The target is a bacterial AMMECR1 domain-containing protein: MSSTSDLVFSPAQREALLGLAWESIERGLHGERIRLDASHYDDVLGADGASFVTLNLSGNLRGCIGSLEAHQPLVLDVSSNAHSAAFRDPRFSPVSARDLPQLDIHISVLTPASPMTFRSEAHLIEQLQPGVDGLILSLGTQRGTFLPSVWESLPDARDFLQQLKRKAGLPADFWSDDVRVDRYSTVSVSR

The starting binder is a nanobody (VHH): QVQLVESGGGLVQAGGSLRLSCTASGYISKILGNAWYRQAPGKERELVAAIYSNGGIEYADSVKGRFTISRDNTKNTVSLQMDSLKPEDTAVYYCNAEVLSRSGNFPIDFWGQGTQVTVSS

This is the structural model for those sequences.
């Protein structure tokens, strides 16, 4: 059995990512942005990566912002998403200094996506791993992505795929042999 | 399972009005926000309007002053009143709802299948 996840963060790498998220938020409380040079980080942290930063305040969701595709070094992505989750998530009020003692940070780093092979929609559904698989569904210019966390609310693989099609702008019952599906997972970093 | 059903699309002359409606059914955990997106042929999907549970409202610049988003929490219905319609508004309009996950730890979103709006000159 081959491992599909090559992303394993050392304790030092996990602490670095969490520390960057915290620092980005603390600087943001003073109207500042963290400044980073990705070349000063190891090859894993300095490589392009996609992340989500989720903030909870006293056990309740307080912000969640992220990137669905790698487009910048991981350390920059985490720092930017942390700031946005704290201050620019329109669903919540900005984090304040009073919030910090009760704030929890969770970072999800997306693994590189890989194409799935299937003979049919039924065969695709059989291969899905609830709770594990993130999926990217595409057909031409239509594209939708679900994070693995979506399985919590859509545990049935058929329902998951139907909603992913809707996110991509396709009918829930649509199928074509031209559909492409890529799978990925996430690596959690939290205290 | 949450289902979103759009209605109110159709063909209308430029300068006219349409009202889109989207009703959520099934078990719905705490709603964080609702939105309308649109996608014209050959273009990427774009946000048109959003309304958040905290009362915040956002509009795309191209629709400000012409479109109005509203929500009826008792019926789990979000509406988009579209006035002074232009041919550039022609698109499939998609309803979006963002809700808390079952654990309450992160947001998830649901989408309708879309409703066509066509504005003739």

The site runs from the target's strand residues L61 and C64 and its P90–R91 loop to helical surfaces around S149–S153 and Q163–K167. The nanobody's CDR3 spans these patches, CDR1 and CDR2 meet the loop, and framework residues lie against target R166, K167 and G169. Numbering is sequential along each chain and follows no antibody scheme.

All structures and changes in binding are computational predictions, unconfirmed by measurement. Each mutant of the nanobody is compared with the parent sequence, meaning the best design at that point.

## E98N/F110Y

E98N/F110Y is expected to be a much weaker binder and is not kept. In the parent sequence, E98 forms a salt bridge with target R91, and F110 rests against target L154 and Q163. The mutant cannot be placed reliably on the target. Losing the charge pair or adding a hydroxyl at a packing site could each be responsible.

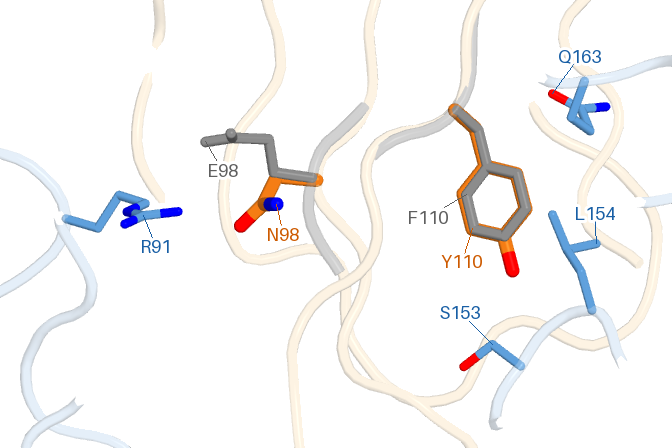
F110Y/E98N overlaid on the parent pose near target R91, L154 and Q163, with old side chains gray, new ones orange and target residues blue. Here and below, any dashes link polar atoms that lie close in one sampled model; the discussion ignores those that don't recur across predictions.

## Y52S/F106G/I108S/F110D

Y52S/F106G/I108S/F110D is a large predicted loss. The original side chains all provide packing: Y52 against target P90 and R91, F106 against S149, I108 against V150, and F110 against L154 and Q163. No dependable pose emerges with the small or polar replacements, probably because too much nonpolar surface disappears at once.

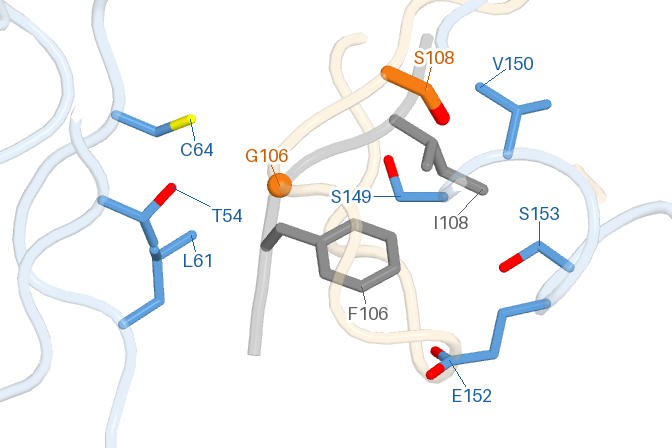
F106G/I108S overlaid on the parent pose near target T54, S149, V150 and S153.

## E58A/F106L/I108R/D109N

E58A/F106L/I108R/D109N is predicted to be severely damaging, and its binding geometry is uncertain. Binder E58 only grazes target P90, so the CDR3 mutations are likelier causes. D109N removes the charge that pairs with target K167, I108R puts a long cation where isoleucine meets target V150, and F106L takes away the ring lying on target S149.

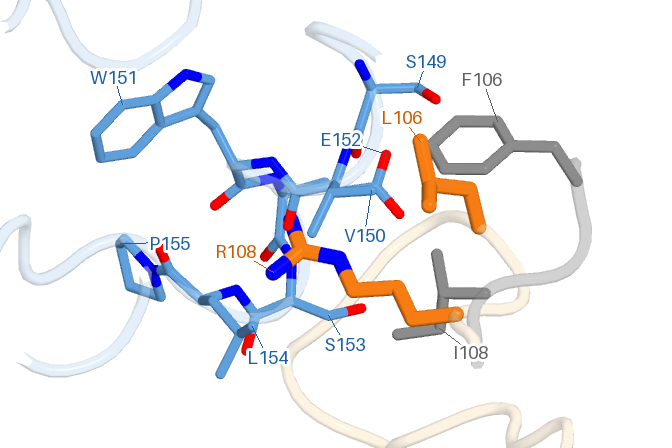
F106L/I108R overlaid on the parent pose beside target S149 through P155.

## R102P/N105K

R102P/N105K is predicted to be beneficial and becomes the parent sequence. P102 keeps arginine's packing against target E152 and S153 but loses the backbone hydrogen bond to S153. K105, like the asparagine before it, only brushes target T54, N56 and L61.

Elsewhere, binder S101 gains packing against target E152 and binder Q39 bonds to the backbone of target T141, while binder L32 leaves target R91. Proline may stiffen CDR3 in a useful shape, though neither mutation is tested alone.

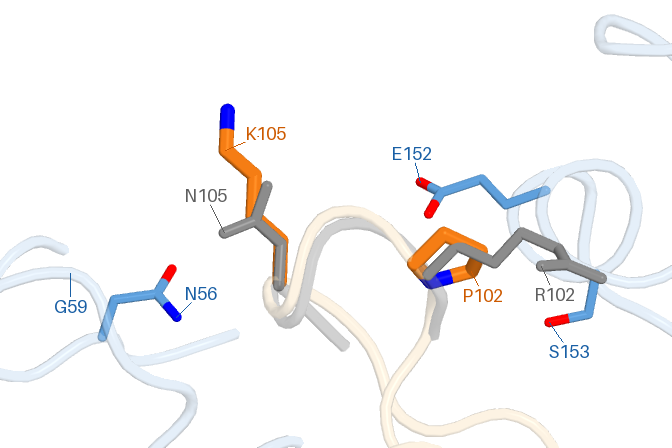
N105K/R102P with target N56, G59, E152 and S153.

## S29R/E58D/E98D/L100S

S29R/E58D/E98D/L100S is expected to be a stronger binder, and all four mutations are carried forward. In CDR1, R29 reaches target N60 with a hydrogen bond, where serine has no lasting contact. D98 preserves the salt bridge to target R91 despite its shorter side chain. D58 gives up packing against target P90, and S100 retains little of leucine's contact with target L61.

Binder L32 returns to target R91 and binder I108 picks up target L154, while binder Q39, N54 and Y94 lose hydrogen bonds to the target backbone at T141, R91 and G169, respectively. The new contacts may outweigh the lost ones, but no single mutation can be credited.

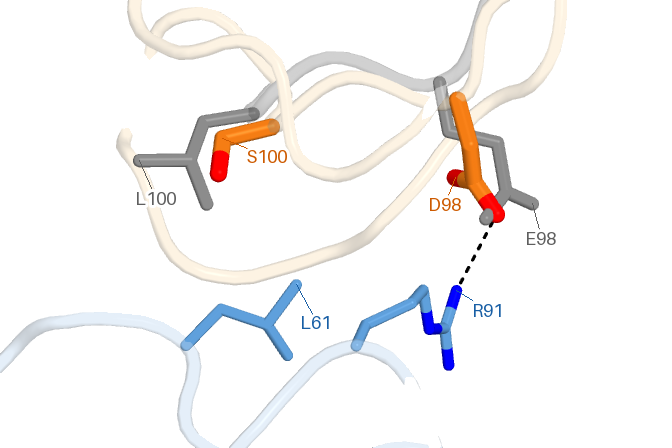
E98D/L100S with target L61 and R91.

## P102I/D109N

P102I/D109N is predicted to be strongly deleterious. The nanobody shifts, taking position 102 from target E152 and S153 to F146 and V150. N109 trades the salt bridge with target K167 for a backbone hydrogen bond to G66. Binder D98 also loses its bridge to target R91, and binder I108 and W111 come away from target L154 and R166. The new contacts apparently cannot replace those anchors.

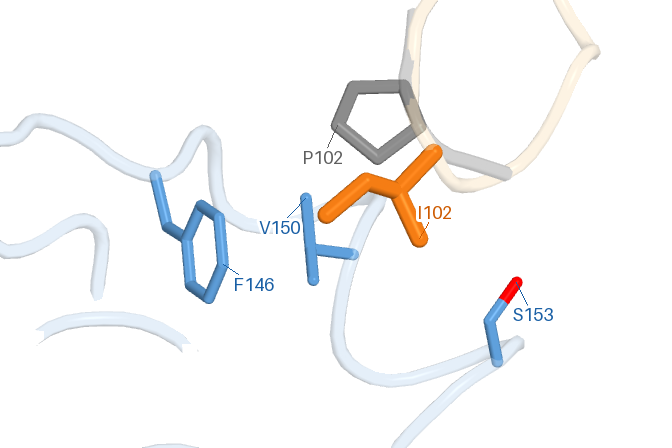
P102I near target F146, V150 and S153, with the parent binder overlaid on the mutant's pose.

## R29W/F110I

R29W/F110I brings a large predicted loss. W29 lies against target S153, and the hydrogen bond to target N60 is gone. I110 still meets target Q163 but no longer reaches L154, suggesting that a smaller, branched side chain fills this spot less well than phenylalanine. Either mutation could account for the result.

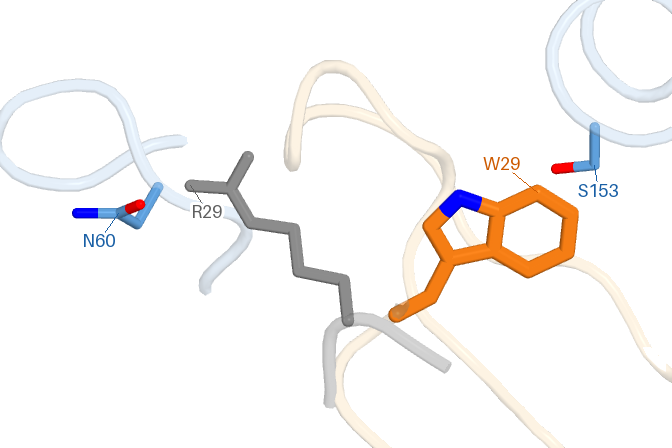
R29W with target N60 and S153.

## P107R/D109Y

P107R/D109Y is expected to be a far weaker binder, with no trustworthy pose. In the parent sequence, P107 nestles among target L61, C64 and R91. Arginine would bring bulk and positive charge next to R91, while tyrosine at 109 cannot form the salt bridge with target K167. Both effects plausibly contribute.

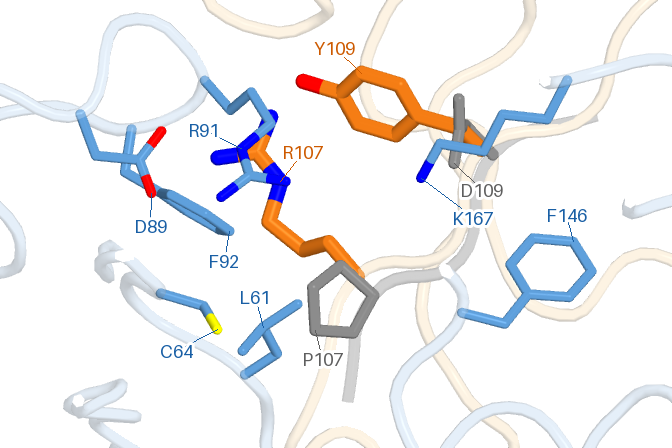
P107R/D109Y overlaid on the parent pose near target L61, C64, R91 and K167.

## Y52R/N54L/S101G/S103T

Y52R/N54L/S101G/S103T is predicted to be neutral, so the parent sequence stays. R52 keeps packing against target P90 but not R91, and L54 exchanges a hydrogen bond to the P90 backbone for contact with target F92. G101 loses serine's bond to target E152, although T103 still bonds to that glutamate and packs against it. Binder W111 adds a backbone hydrogen bond to target Q163. The gains and losses seem to balance.

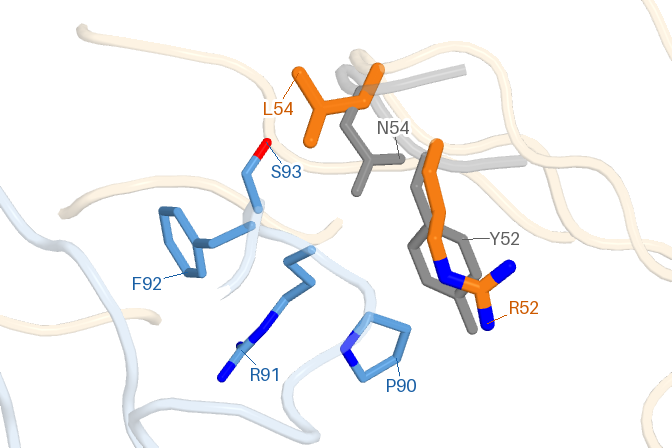
N54L/Y52R with target P90, R91, F92 and S93.

## S100Y/P102L/S103G/G104Y

S100Y/P102L/S103G/G104Y is predicted to be highly damaging. In the parent sequence, P102 and S103 engage target E152, G104 bonds backbone to backbone with target L61, and S100 just skims L61. The mutant's placement is unresolved. Glycine allows backbone angles that other residues disfavor, so replacing G104 amid added bulk may distort the loop, while S103G removes a hydrogen-bonding hydroxyl.

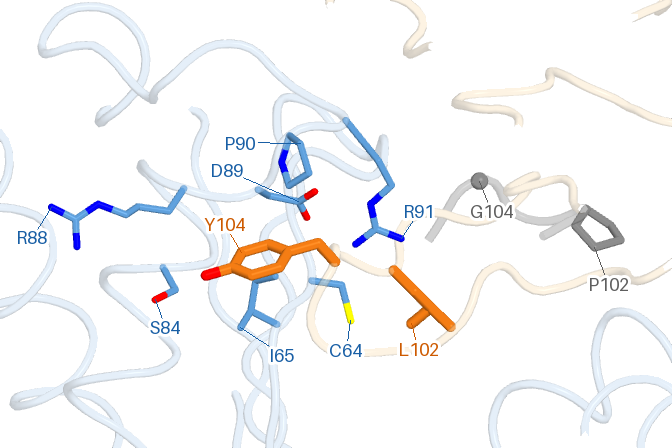
G104Y/P102L overlaid on the parent pose near target C64, I65, R88 and R91.

## L32I/P102N

L32I/P102N is predicted to be tolerated, with no clear gain, and is not adopted. I32 keeps leucine's contact with target F92 but drops R91. N102 gives up packing against target E152, stays against S153 and restores the backbone hydrogen bond to it, while binder I108 loses touch with S153. Proline thus appears dispensable at 102.

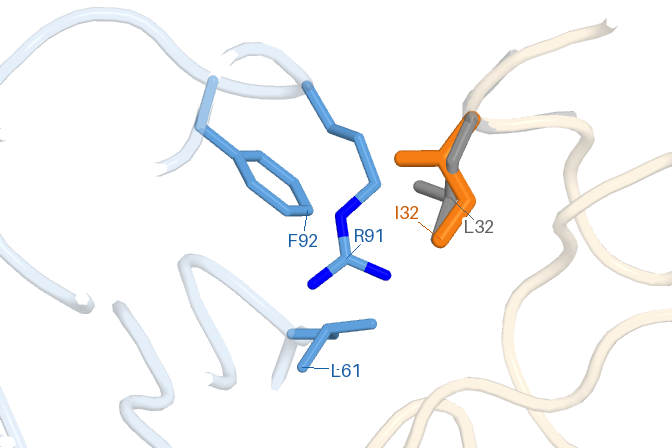
L32I with target L61, R91 and F92.

## K105L/F106D/P107N/D109E

For K105L/F106D/P107N/D109E, the predicted loss is large and no reliable complex emerges. In the parent sequence, the K105 backbone bonds to target N56, F106 covers target T54 and S149, and P107 sits against target L61, C64 and R91. Polar residues at 106 and 107 probably undermine that packing. E109 retains the charge that pairs with target K167, but that does not rescue the combination.

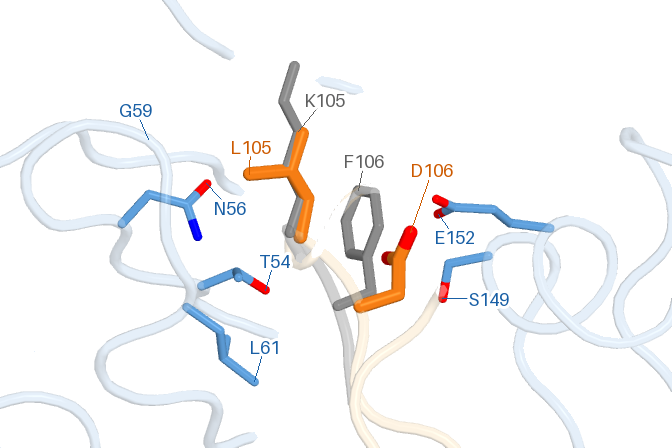
F106D/K105L overlaid on the parent pose near target T54, N56, L61 and S149.

## L32E/D98Q/G104F/F106H

L32E/D98Q/G104F/F106H is expected to be a much weaker binder. Its pose is too uncertain to interpret, leaving the parent contacts as the guide. D98Q removes the charge facing target R91, and L32E replaces a nonpolar contact with target R91 and F92. G104F may disturb the backbone pairing with target L61, and F106H offers a more polar ring to target T54 and S149.

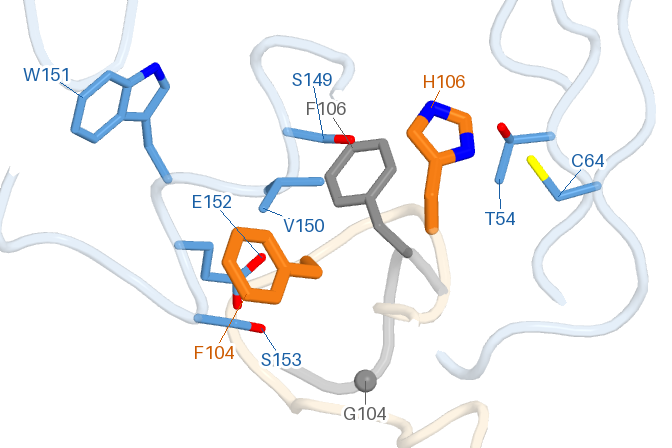
G104F/F106H overlaid on the parent pose near target T54, C64, S149 and E152.

## D98Y/P107W

D98Y/P107W is predicted to be strongly deleterious. Both rings find contacts: Y98 lies against target R91, and W107 meets target L61, C64 and R91, as proline does. However, the salt bridge is gone, and binder L32 and F110 lose their packing against target R91 and L154, respectively. Added bulk seems a poor substitute for charge pairing and a compact fit.

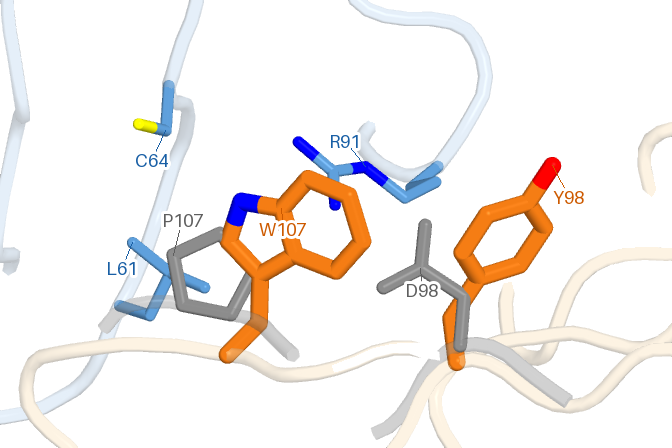
P107W/D98Y with target L61, C64 and R91.

## N54S/D98E/V99T/I108V

N54S/D98E/V99T/I108V is predicted to be neutral and is not carried forward. S54 keeps the hydrogen bond to the backbone of target P90 and adds contact with F92, while E98 maintains the bridge to target R91. Position 99 makes no persistent contact either way. V108 holds target V150 and S153 but loses L154, and binder W111 gains a backbone hydrogen bond to target Q163. Preserving the chemistry at each contact probably explains the tolerance.

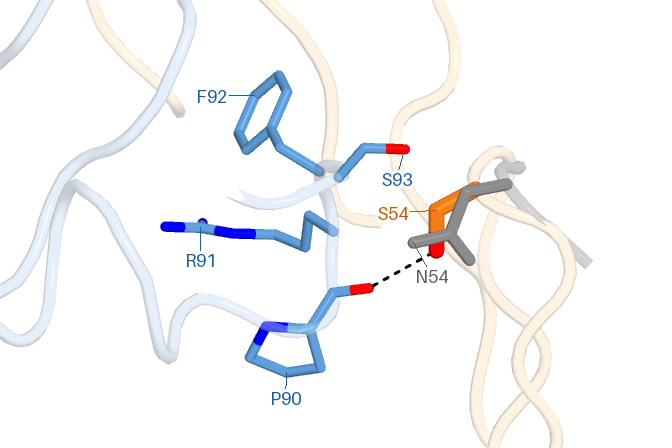
N54S with target P90, R91, F92 and S93.

## The resulting design

The best design combines R102P/N105K with S29R/E58D/E98D/L100S and is expected to be a much stronger binder than the starting nanobody, with a confidently modelled interface.

Its sequence is: QVQLVESGGGLVQAGGSLRLSCTASGYIRKILGNAWYRQAPGKERELVAAIYSNGGIDYADSVKGRFTISRDNTKNTVSLQMDSLKPEDTAVYYCNADVSSPSGKFPIDFWGQGTQVTVSS

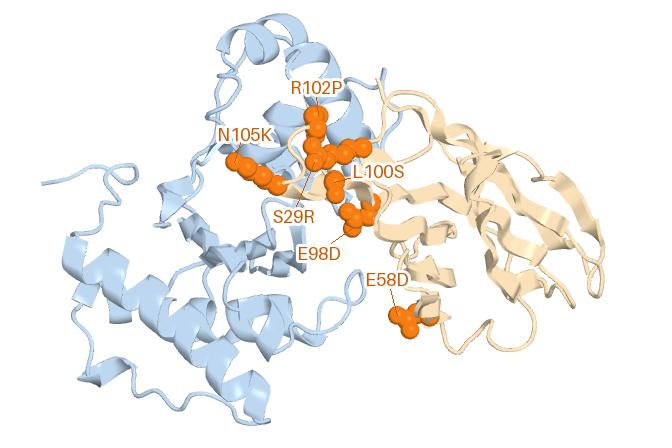
The whole final complex, with the target pale blue, the binder pale orange and side chains that differ from the start as orange spheres.

The predictions favor a CDR3 that offers acids to the target's basic residues: aspartate or glutamate at binder position 98 for R91, and aspartate at 109 for K167. They also favor nonpolar packing, with F106 against target T54 and S149, compact P107 among target L61, C64 and R91, isoleucine or valine at 108 against target V150, and F110 against target L154 and Q163. Glycine at 104, paired with the backbone of target L61, and arginine at 29, reaching target N60, look worth keeping.

There is more predicted freedom at binder positions 32, 52, 54 and 101–103, where the tolerated mutants still engage the target's P90–F92 loop and E152–S153. The predictions disfavor neutralizing either acid, making the packing residues polar, or crowding positions 104 and 107 with large side chains. Because every mutant carries several mutations, these preferences are inferences from combinations.